The target is ribosome-binding factor A from [Eubacterium] brachy.

Target sequence: MGRGYRAGRLGEEIRKVASELLIHQLKDPRLMTGMVGVTGVDVSADGSYATIYMSYLPVGDMDNLNVEKAKKDVIEAMEHSKGIIKREIGKHVKIRHIPELLFKYDKSLDYGRRIDELIEQVHKDEE

Starting antibody Fv, numbered sequentially along each chain: VH: QVQLQESGPGLVKPSETLSLTCSVSGASINNRLWIWIRQPAGKGLEWIGRFFTPQLPYYNPSLRSRVTMSVDTSKNQFSLKLTSVTAADTAVYYCARQGVGGERGGVVDYWGQGTLVTVSS VL: DIQMTQSPATLSASVGDRVSITCRASQSINSALAWYQQKPGKAPKLLIYKASTLQSGVPSRFSGSGSGSEFTLTISSLQPDDFAIYYCQQSRLASVTFGQGTKVEIK

The two are predicted to dock like this:
């Protein structure tokens, strides 16, 4: 196998690894108040950067829910875990250089801005 | 009213796959947290997993390697698969809904009636 | 994750008795605690959420108290319909963690 990954294929492989880690290995308490997911990964053309797109759905009872603070905390937790994530990418994806990781929210799947709508929908179910 | 009903085989052979489906009526399956909980006879409640979208599953670590949940929006149903079953997996299985945010965030507010699954030769 | 411990495991009581069940969390969950009642052959039924808020349709003899890591379910005057198993559940985190259960049985 003398060929590396194309950027799109590398992005999908990074997405799978990051999702697996997030679900099963990362234990930062800031990740535990809701459901955090990886919705996509864009790798730069030269492979030096990978942007990991996140989603967040607040689930637990957080008294005076502050969705924007929770979303910031999730990003900080992912930044704190960056080293672990890079290590796992290196174990599972055969690439020469591990990209530098950037974490951003997927604006099309930003459930934090929709939380009031979700709560309202749930209340309608009760009636 | 929201109602949940489990369905699937009541008897499963050891080492095979347990498959259950939950039919949801009275509400759309979209944009809700769906969970599976089980209860062995005379024992407590054990959460199996939670599903919101394909990108956001979360499974009980003790079962994670054997669990898959999925949703069929066209039928308003969600499903559980548990592989490599043993007698220890014999239990009543409940499908349920978990609340999202607010005062009821994290609370299990709707339960199915439960279905017994026996793992036996 | 958060561990939930109930006590007692079994409670024997007579109709009309005042009974209390304790639930302890391994870390603070503020007021994010729910109580459920389960009768034989039935699914659990929500009684109380947010430690002390009574679910609609639940008799007023049920009450909940506590915050932080220690919580109590109280039945002020036990009725025949109240002999069941009771579970607490933390709702602070997205995970779902139940206590071990307390069986309330006739003396």

All structures and outcomes here were computed, and none was measured.

Round 1 tried heavy-chain Gly102Ser + Glu103Tyr + Arg104Tyr, which was predicted to fall below the starting design, the incumbent. The first two positions had only grazed the target, but heavy-chain Arg104 had formed a salt bridge with target Glu126. Tyrosine cannot supply that charge, a plausible cost, though the variant could not be reliably placed on the target.

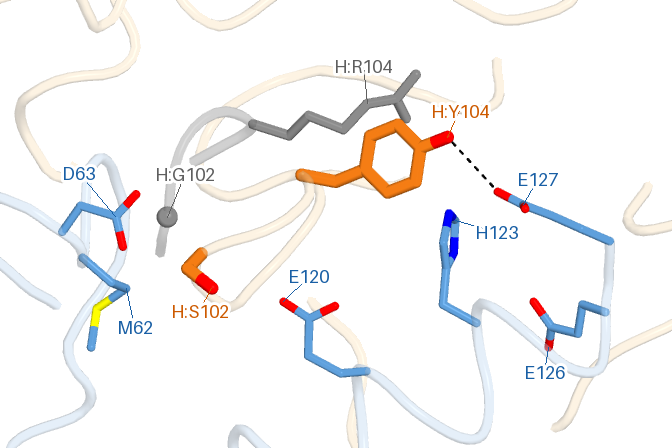
Heavy-chain Gly102Ser and Arg104Tyr near target Asp63, His123 and Glu126, with old side chains gray, new ones orange and target residues blue. Here and below, any dashes link polar atoms that lie close in one sampled model; the discussion ignores those that don't recur across predictions.

In round 2, heavy-chain Arg32Tyr + Leu56Phe probably bound worse, according to the model. Heavy-chain Arg32 had paired with target Asp125, hydrogen-bonded to the Gln121 backbone and leaned against Val122, while heavy-chain Leu56 had made only glancing contacts. No clear binding mode emerged, but another lost charge pair was a reasonable suspect.

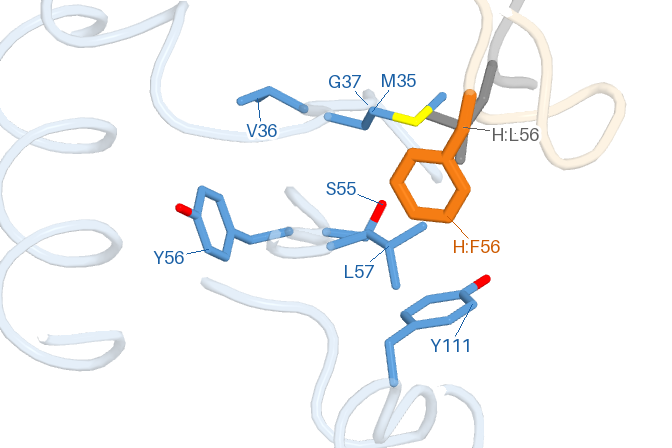
Heavy-chain Leu56Phe beside target Met35, Val36 and Tyr111.

Round 3's heavy-chain Gly101Asp + Arg104Met + light-chain Arg92Ser was modelled as a seemingly weaker binder. Its placement was uncertain. Methionine kept much of arginine's length but could not form the salt bridge to target Glu126. The other substitutions, both at marginal contacts, also made the binder more negative beside an acidic surface.

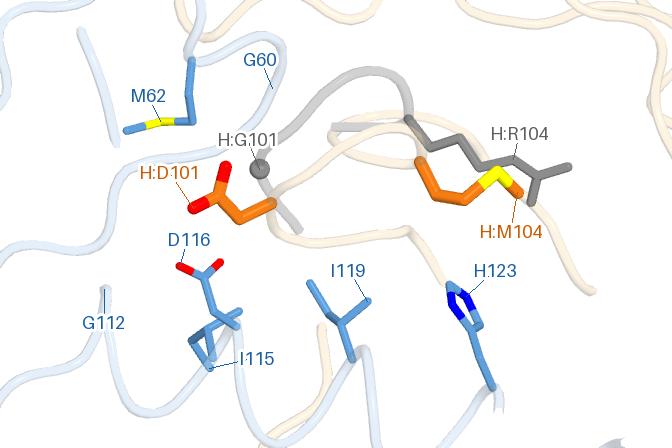
Heavy-chain Gly101Asp and Arg104Met near target Gly60, Asp116 and Ile119.

In round 4, heavy-chain Gly99Ser + light-chain Arg92Thr + Ala94Ile appeared to worsen predicted binding. Light-chain Ala94 had rested on target Gly34, its backbone hydrogen-bonded to that of Met32, while the other two positions had just brushed the target. Isoleucine may have crowded that close approach, but there was no dependable structure to check.

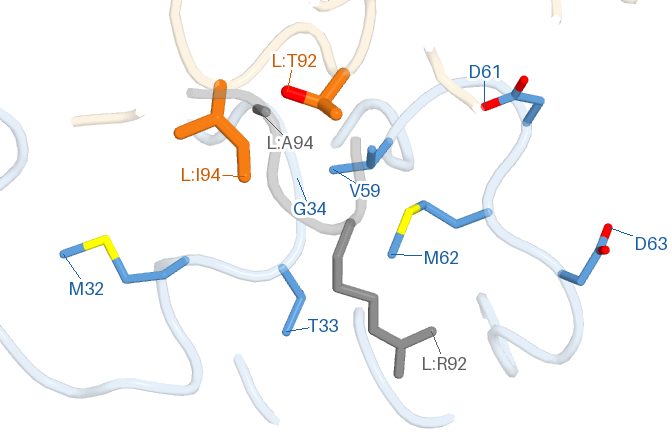
Light-chain Ala94Ile and Arg92Thr with target Met32, Gly34 and Asp61.

Round 5, heavy-chain Leu56Pro + Gly105Gln, landed below the incumbent in the predictions. Neither original residue had made much contact and the variant's pose was unresolved, so contacts did not explain the result. Adding proline and removing glycine can both restrict a loop's shape.

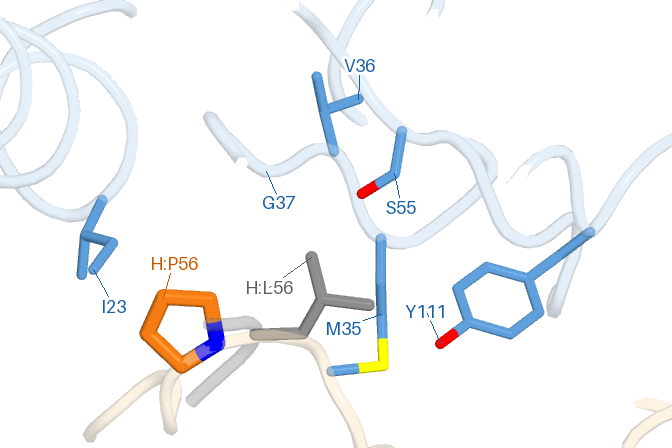
Heavy-chain Leu56Pro, laid onto the earlier design's pose, near target Met35, Val36 and Tyr111.

Round 6's heavy-chain Ala27Asn + Arg97Ala was expected to bind less well. Both original residues had met target Asp125, the alanine by simple contact and the arginine through a salt bridge. Losing that bridge was a likely cost, though the model found no convincing arrangement for the variant.

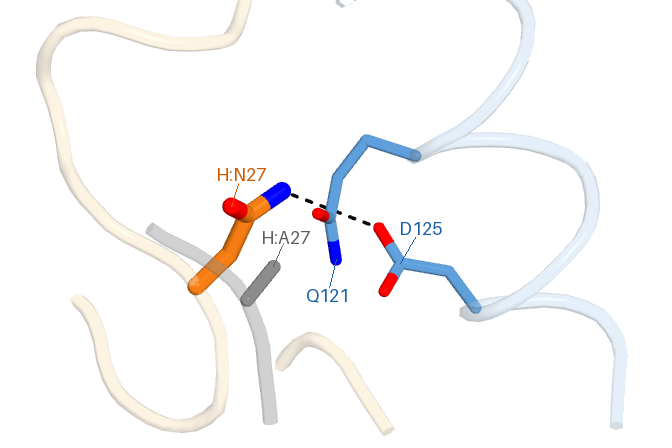
Heavy-chain Ala27Asn beside target Gln121 and Asp125.

In round 7, heavy-chain Phe52Tyr + light-chain Ala94Gln looked weaker in the model. Heavy-chain Phe52 had nestled against target Leu57 and Tyr111, a greasy patch where an added hydroxyl might go unsatisfied. Glutamine also brought bulk to the position facing target Gly34. With the pose in doubt, either could have been responsible.

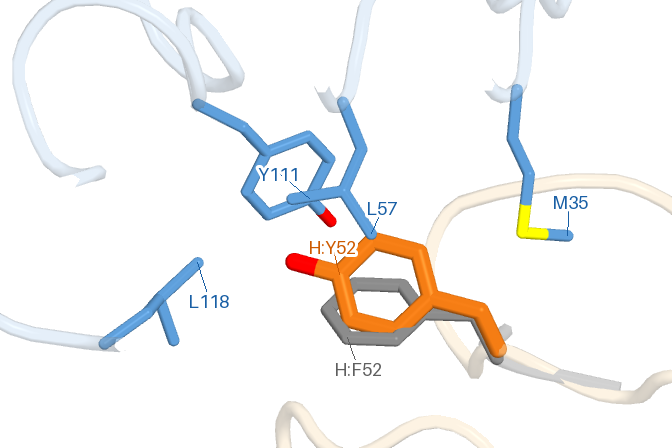
Heavy-chain Phe52Tyr, laid onto the earlier design's pose, among target Met35, Leu57, Tyr111 and Leu118.

Round 8's heavy-chain Arg32Lys + Gly105Lys appeared to reduce predicted binding and gave no trustworthy pose. Lysine kept the charge facing target Asp125 but lacked arginine's broad, hydrogen-bonding tip. Charge alone may have been insufficient, or the loop may have needed heavy-chain Gly105, which had skimmed target Gly60 and Asp61.

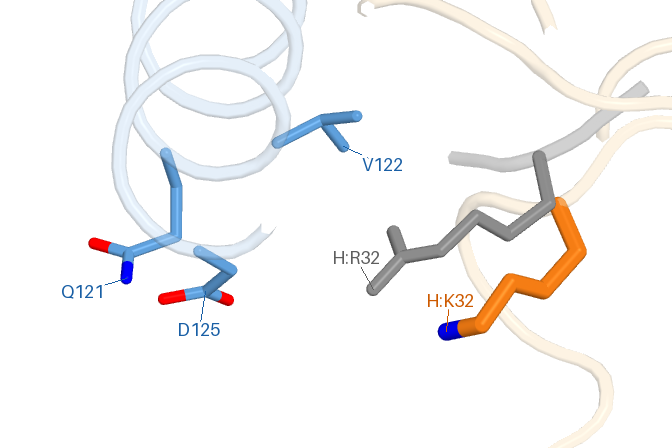
Heavy-chain Arg32Lys facing target Gln121, Val122 and Asp125.

In round 9, heavy-chain Gly102Asp + light-chain Leu93Phe was predicted to be about level with the incumbent. The aspartate sat near the like-charged target Asp116, and the phenylalanine lost leucine's contact with target Met32. Heavy-chain Arg32 gave up its hydrogen bond to target Gln121, while heavy-chain Val100 reached target Ile119, perhaps compensating. The starting design stayed.

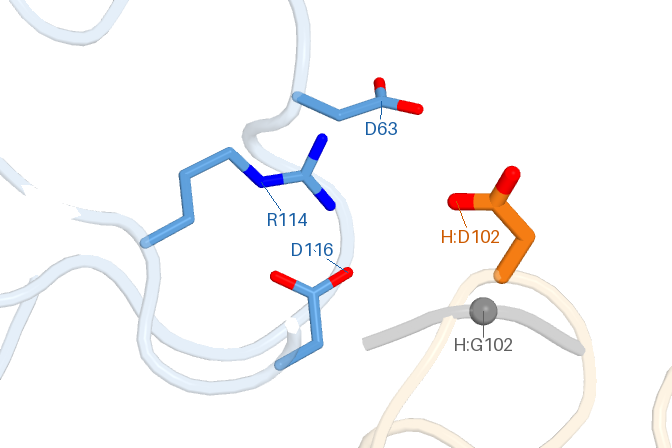
Heavy-chain Gly102Asp near target Arg114 and Asp116, with the old binder laid onto the new pose.

Round 10's heavy-chain Asn31Val + Leu33Gly probably bound worse, the model suggested. Heavy-chain Asn31 had touched target Leu118, and heavy-chain Leu33 had covered target Met35, Leu57 and Val59. The variant's position was unclear, but glycine left no side chain to fill that hydrophobic space.

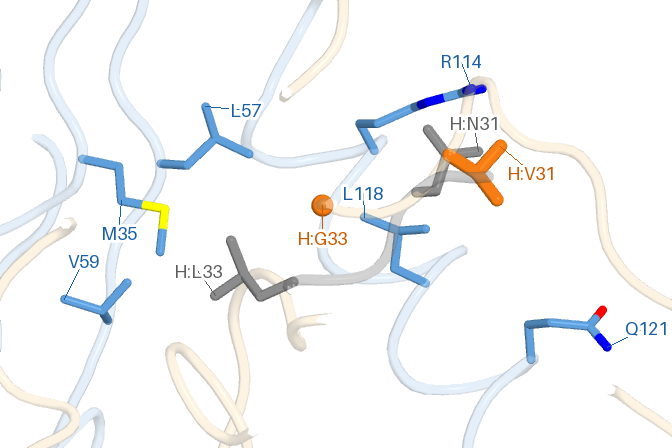
Heavy-chain Asn31Val and Leu33Gly with target Met35, Leu57, Val59 and Leu118.

Round 11's heavy-chain Tyr58Leu + light-chain Ala32Tyr was modelled as a seemingly stronger binder and became the incumbent. Where the heavy-chain tyrosine had hardly reached target Ile23, leucine settled against Met32 and Met35, a good nonpolar match. The light-chain tyrosine kept alanine's contact with target Asp61 and added hydrogen bonds to Asp61 and Asp63.

Both substitutions may have helped. The pose also shifted, bringing heavy-chain Tyr59 onto target Ile23 and His24 and drawing heavy-chain Arg32 away from target Gln121.

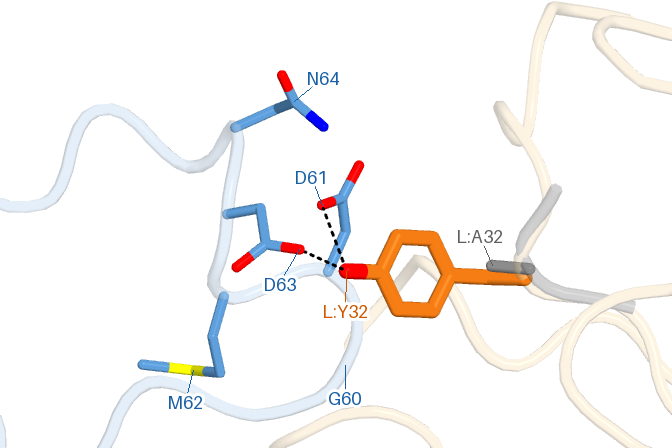
Light-chain Ala32Tyr beside target Asp61 and Asp63, with the old binder laid onto the new pose.

In round 12, heavy-chain Arg32Asn + Tyr59Leu + light-chain Ala94Val appeared to leave predicted binding far worse. The original residues had met target Val122 and Asp125, Ile23 and His24, and Thr33 and Gly34, respectively. No reliable complex emerged, but removing the Asp125 salt bridge and enlarging the alanine both echoed earlier setbacks.

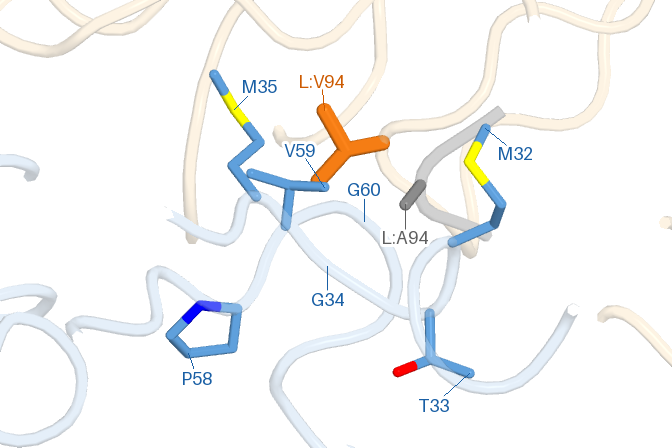
Light-chain Ala94Val, laid onto the earlier design's pose, near target Thr33, Gly34 and Val59.

Round 13, light-chain Ser31Asn + Ala94Val, was placed below the incumbent by the model. Neither serine nor asparagine touched the target consistently. Valine kept alanine's contacts and added target Val59, yet heavy-chain Leu58 and Pro61 lost hold of target Met32. The extra bulk may have nudged the interface apart.

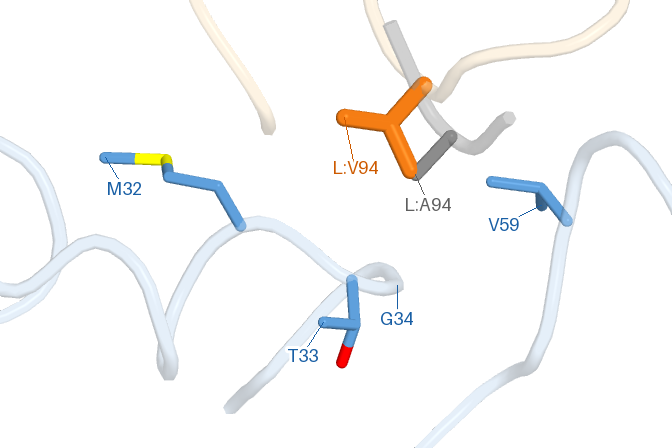
Light-chain Ala94Val against target Thr33, Gly34 and Val59.

Round 14's heavy-chain Asp109Asn + light-chain Tyr32Phe was predicted to bind better and took over as the incumbent. Asparagine removed a negative charge near target Glu126. Phenylalanine stayed against target Asp61 but gave up both hydrogen bonds, so relief of repulsion seemed the likelier benefit. Heavy-chain Arg32 also regained target Gln121, while heavy-chain Leu56 and Leu58 lost methionine contacts.

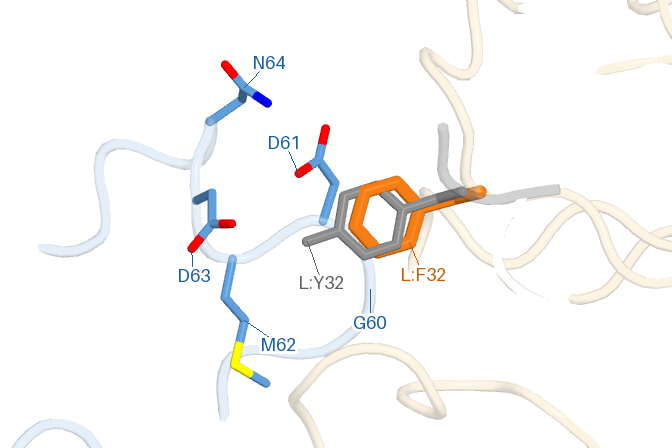
Light-chain Tyr32Phe beside target Asp61 and Asp63.

In round 15, heavy-chain Pro57Ile + Tyr59Leu + light-chain Phe32Tyr came out as a seemingly stronger binder in the model, and all three were kept. Isoleucine maintained the contact with target Ile23, and leucine those with Ile23 and His24, suggesting that aliphatic side chains suited this patch. Tyrosine restored the hydrogen bonds to target Asp61 and Asp63, and heavy-chain Leu56 returned to target Met35. The substitutions' separate contributions remained unknown.

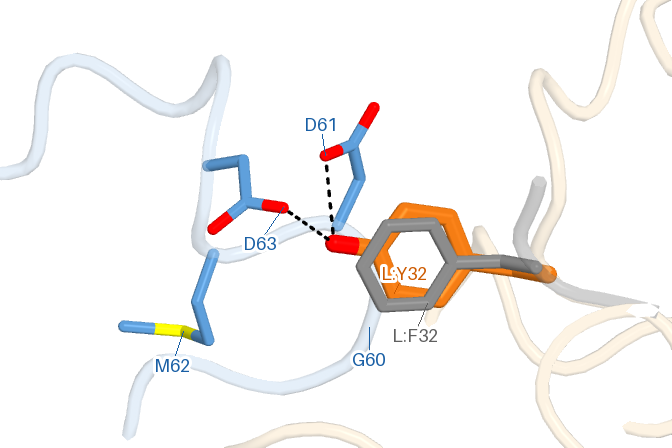
Light-chain Phe32Tyr with target Asp61 and Asp63.

That design was the best overall, with a confidently modelled interface and far better predicted binding than the start. It carried heavy-chain Pro57Ile + Tyr58Leu + Tyr59Leu + Asp109Asn + light-chain Ala32Tyr.

Final sequence: VH: QVQLQESGPGLVKPSETLSLTCSVSGASINNRLWIWIRQPAGKGLEWIGRFFTPQLILLNPSLRSRVTMSVDTSKNQFSLKLTSVTAADTAVYYCARQGVGGERGGVVNYWGQGTLVTVSS VL: DIQMTQSPATLSASVGDRVSITCRASQSINSYLAWYQQKPGKAPKLLIYKASTLQSGVPSRFSGSGSGSEFTLTISSLQPDDFAIYYCQQSRLASVTFGQGTKVEIK

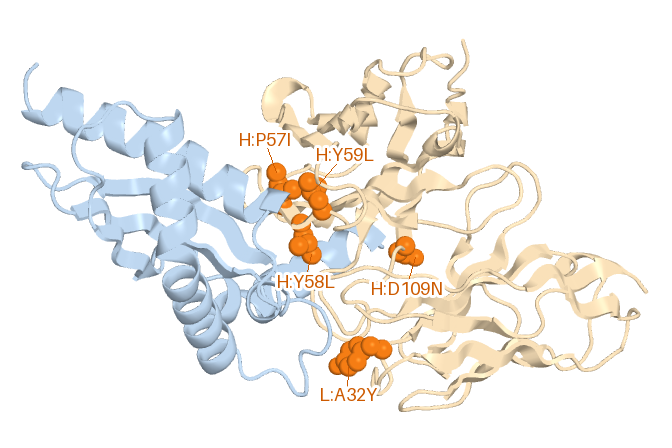
The whole final complex, with the target pale blue, the binder pale orange and side chains that differ from the start as orange spheres.

The predictions favored positive charge against the target's acidic helix end: heavy-chain Arg32 and Arg97 for target Asp125, and heavy-chain Arg104 for target Glu126, with a neutral residue at heavy-chain 109. At the target's Asp61 and Asp63 loop, they favored an aromatic ring at light-chain 32, probably tyrosine for its hydrogen bonds, supported by light-chain Lys50 and Arg92.

Elsewhere they favored nonpolar side chains: heavy-chain Leu33, Phe52 and Leu56 over the target's Met35, Leu57 and Tyr111 patch, and heavy-chain Ile57 and Leu59 by target Ile23 and His24. Heavy-chain framework Arg64 added hydrogen bonds to the neighboring target backbone.

Every substitution was tested in combination, so the cautions are inferences. The predictions argued against replacing the salt-bridging arginines, stripping away hydrophobic contacts, or putting anything larger than alanine at light-chain 94, opposite target Gly34.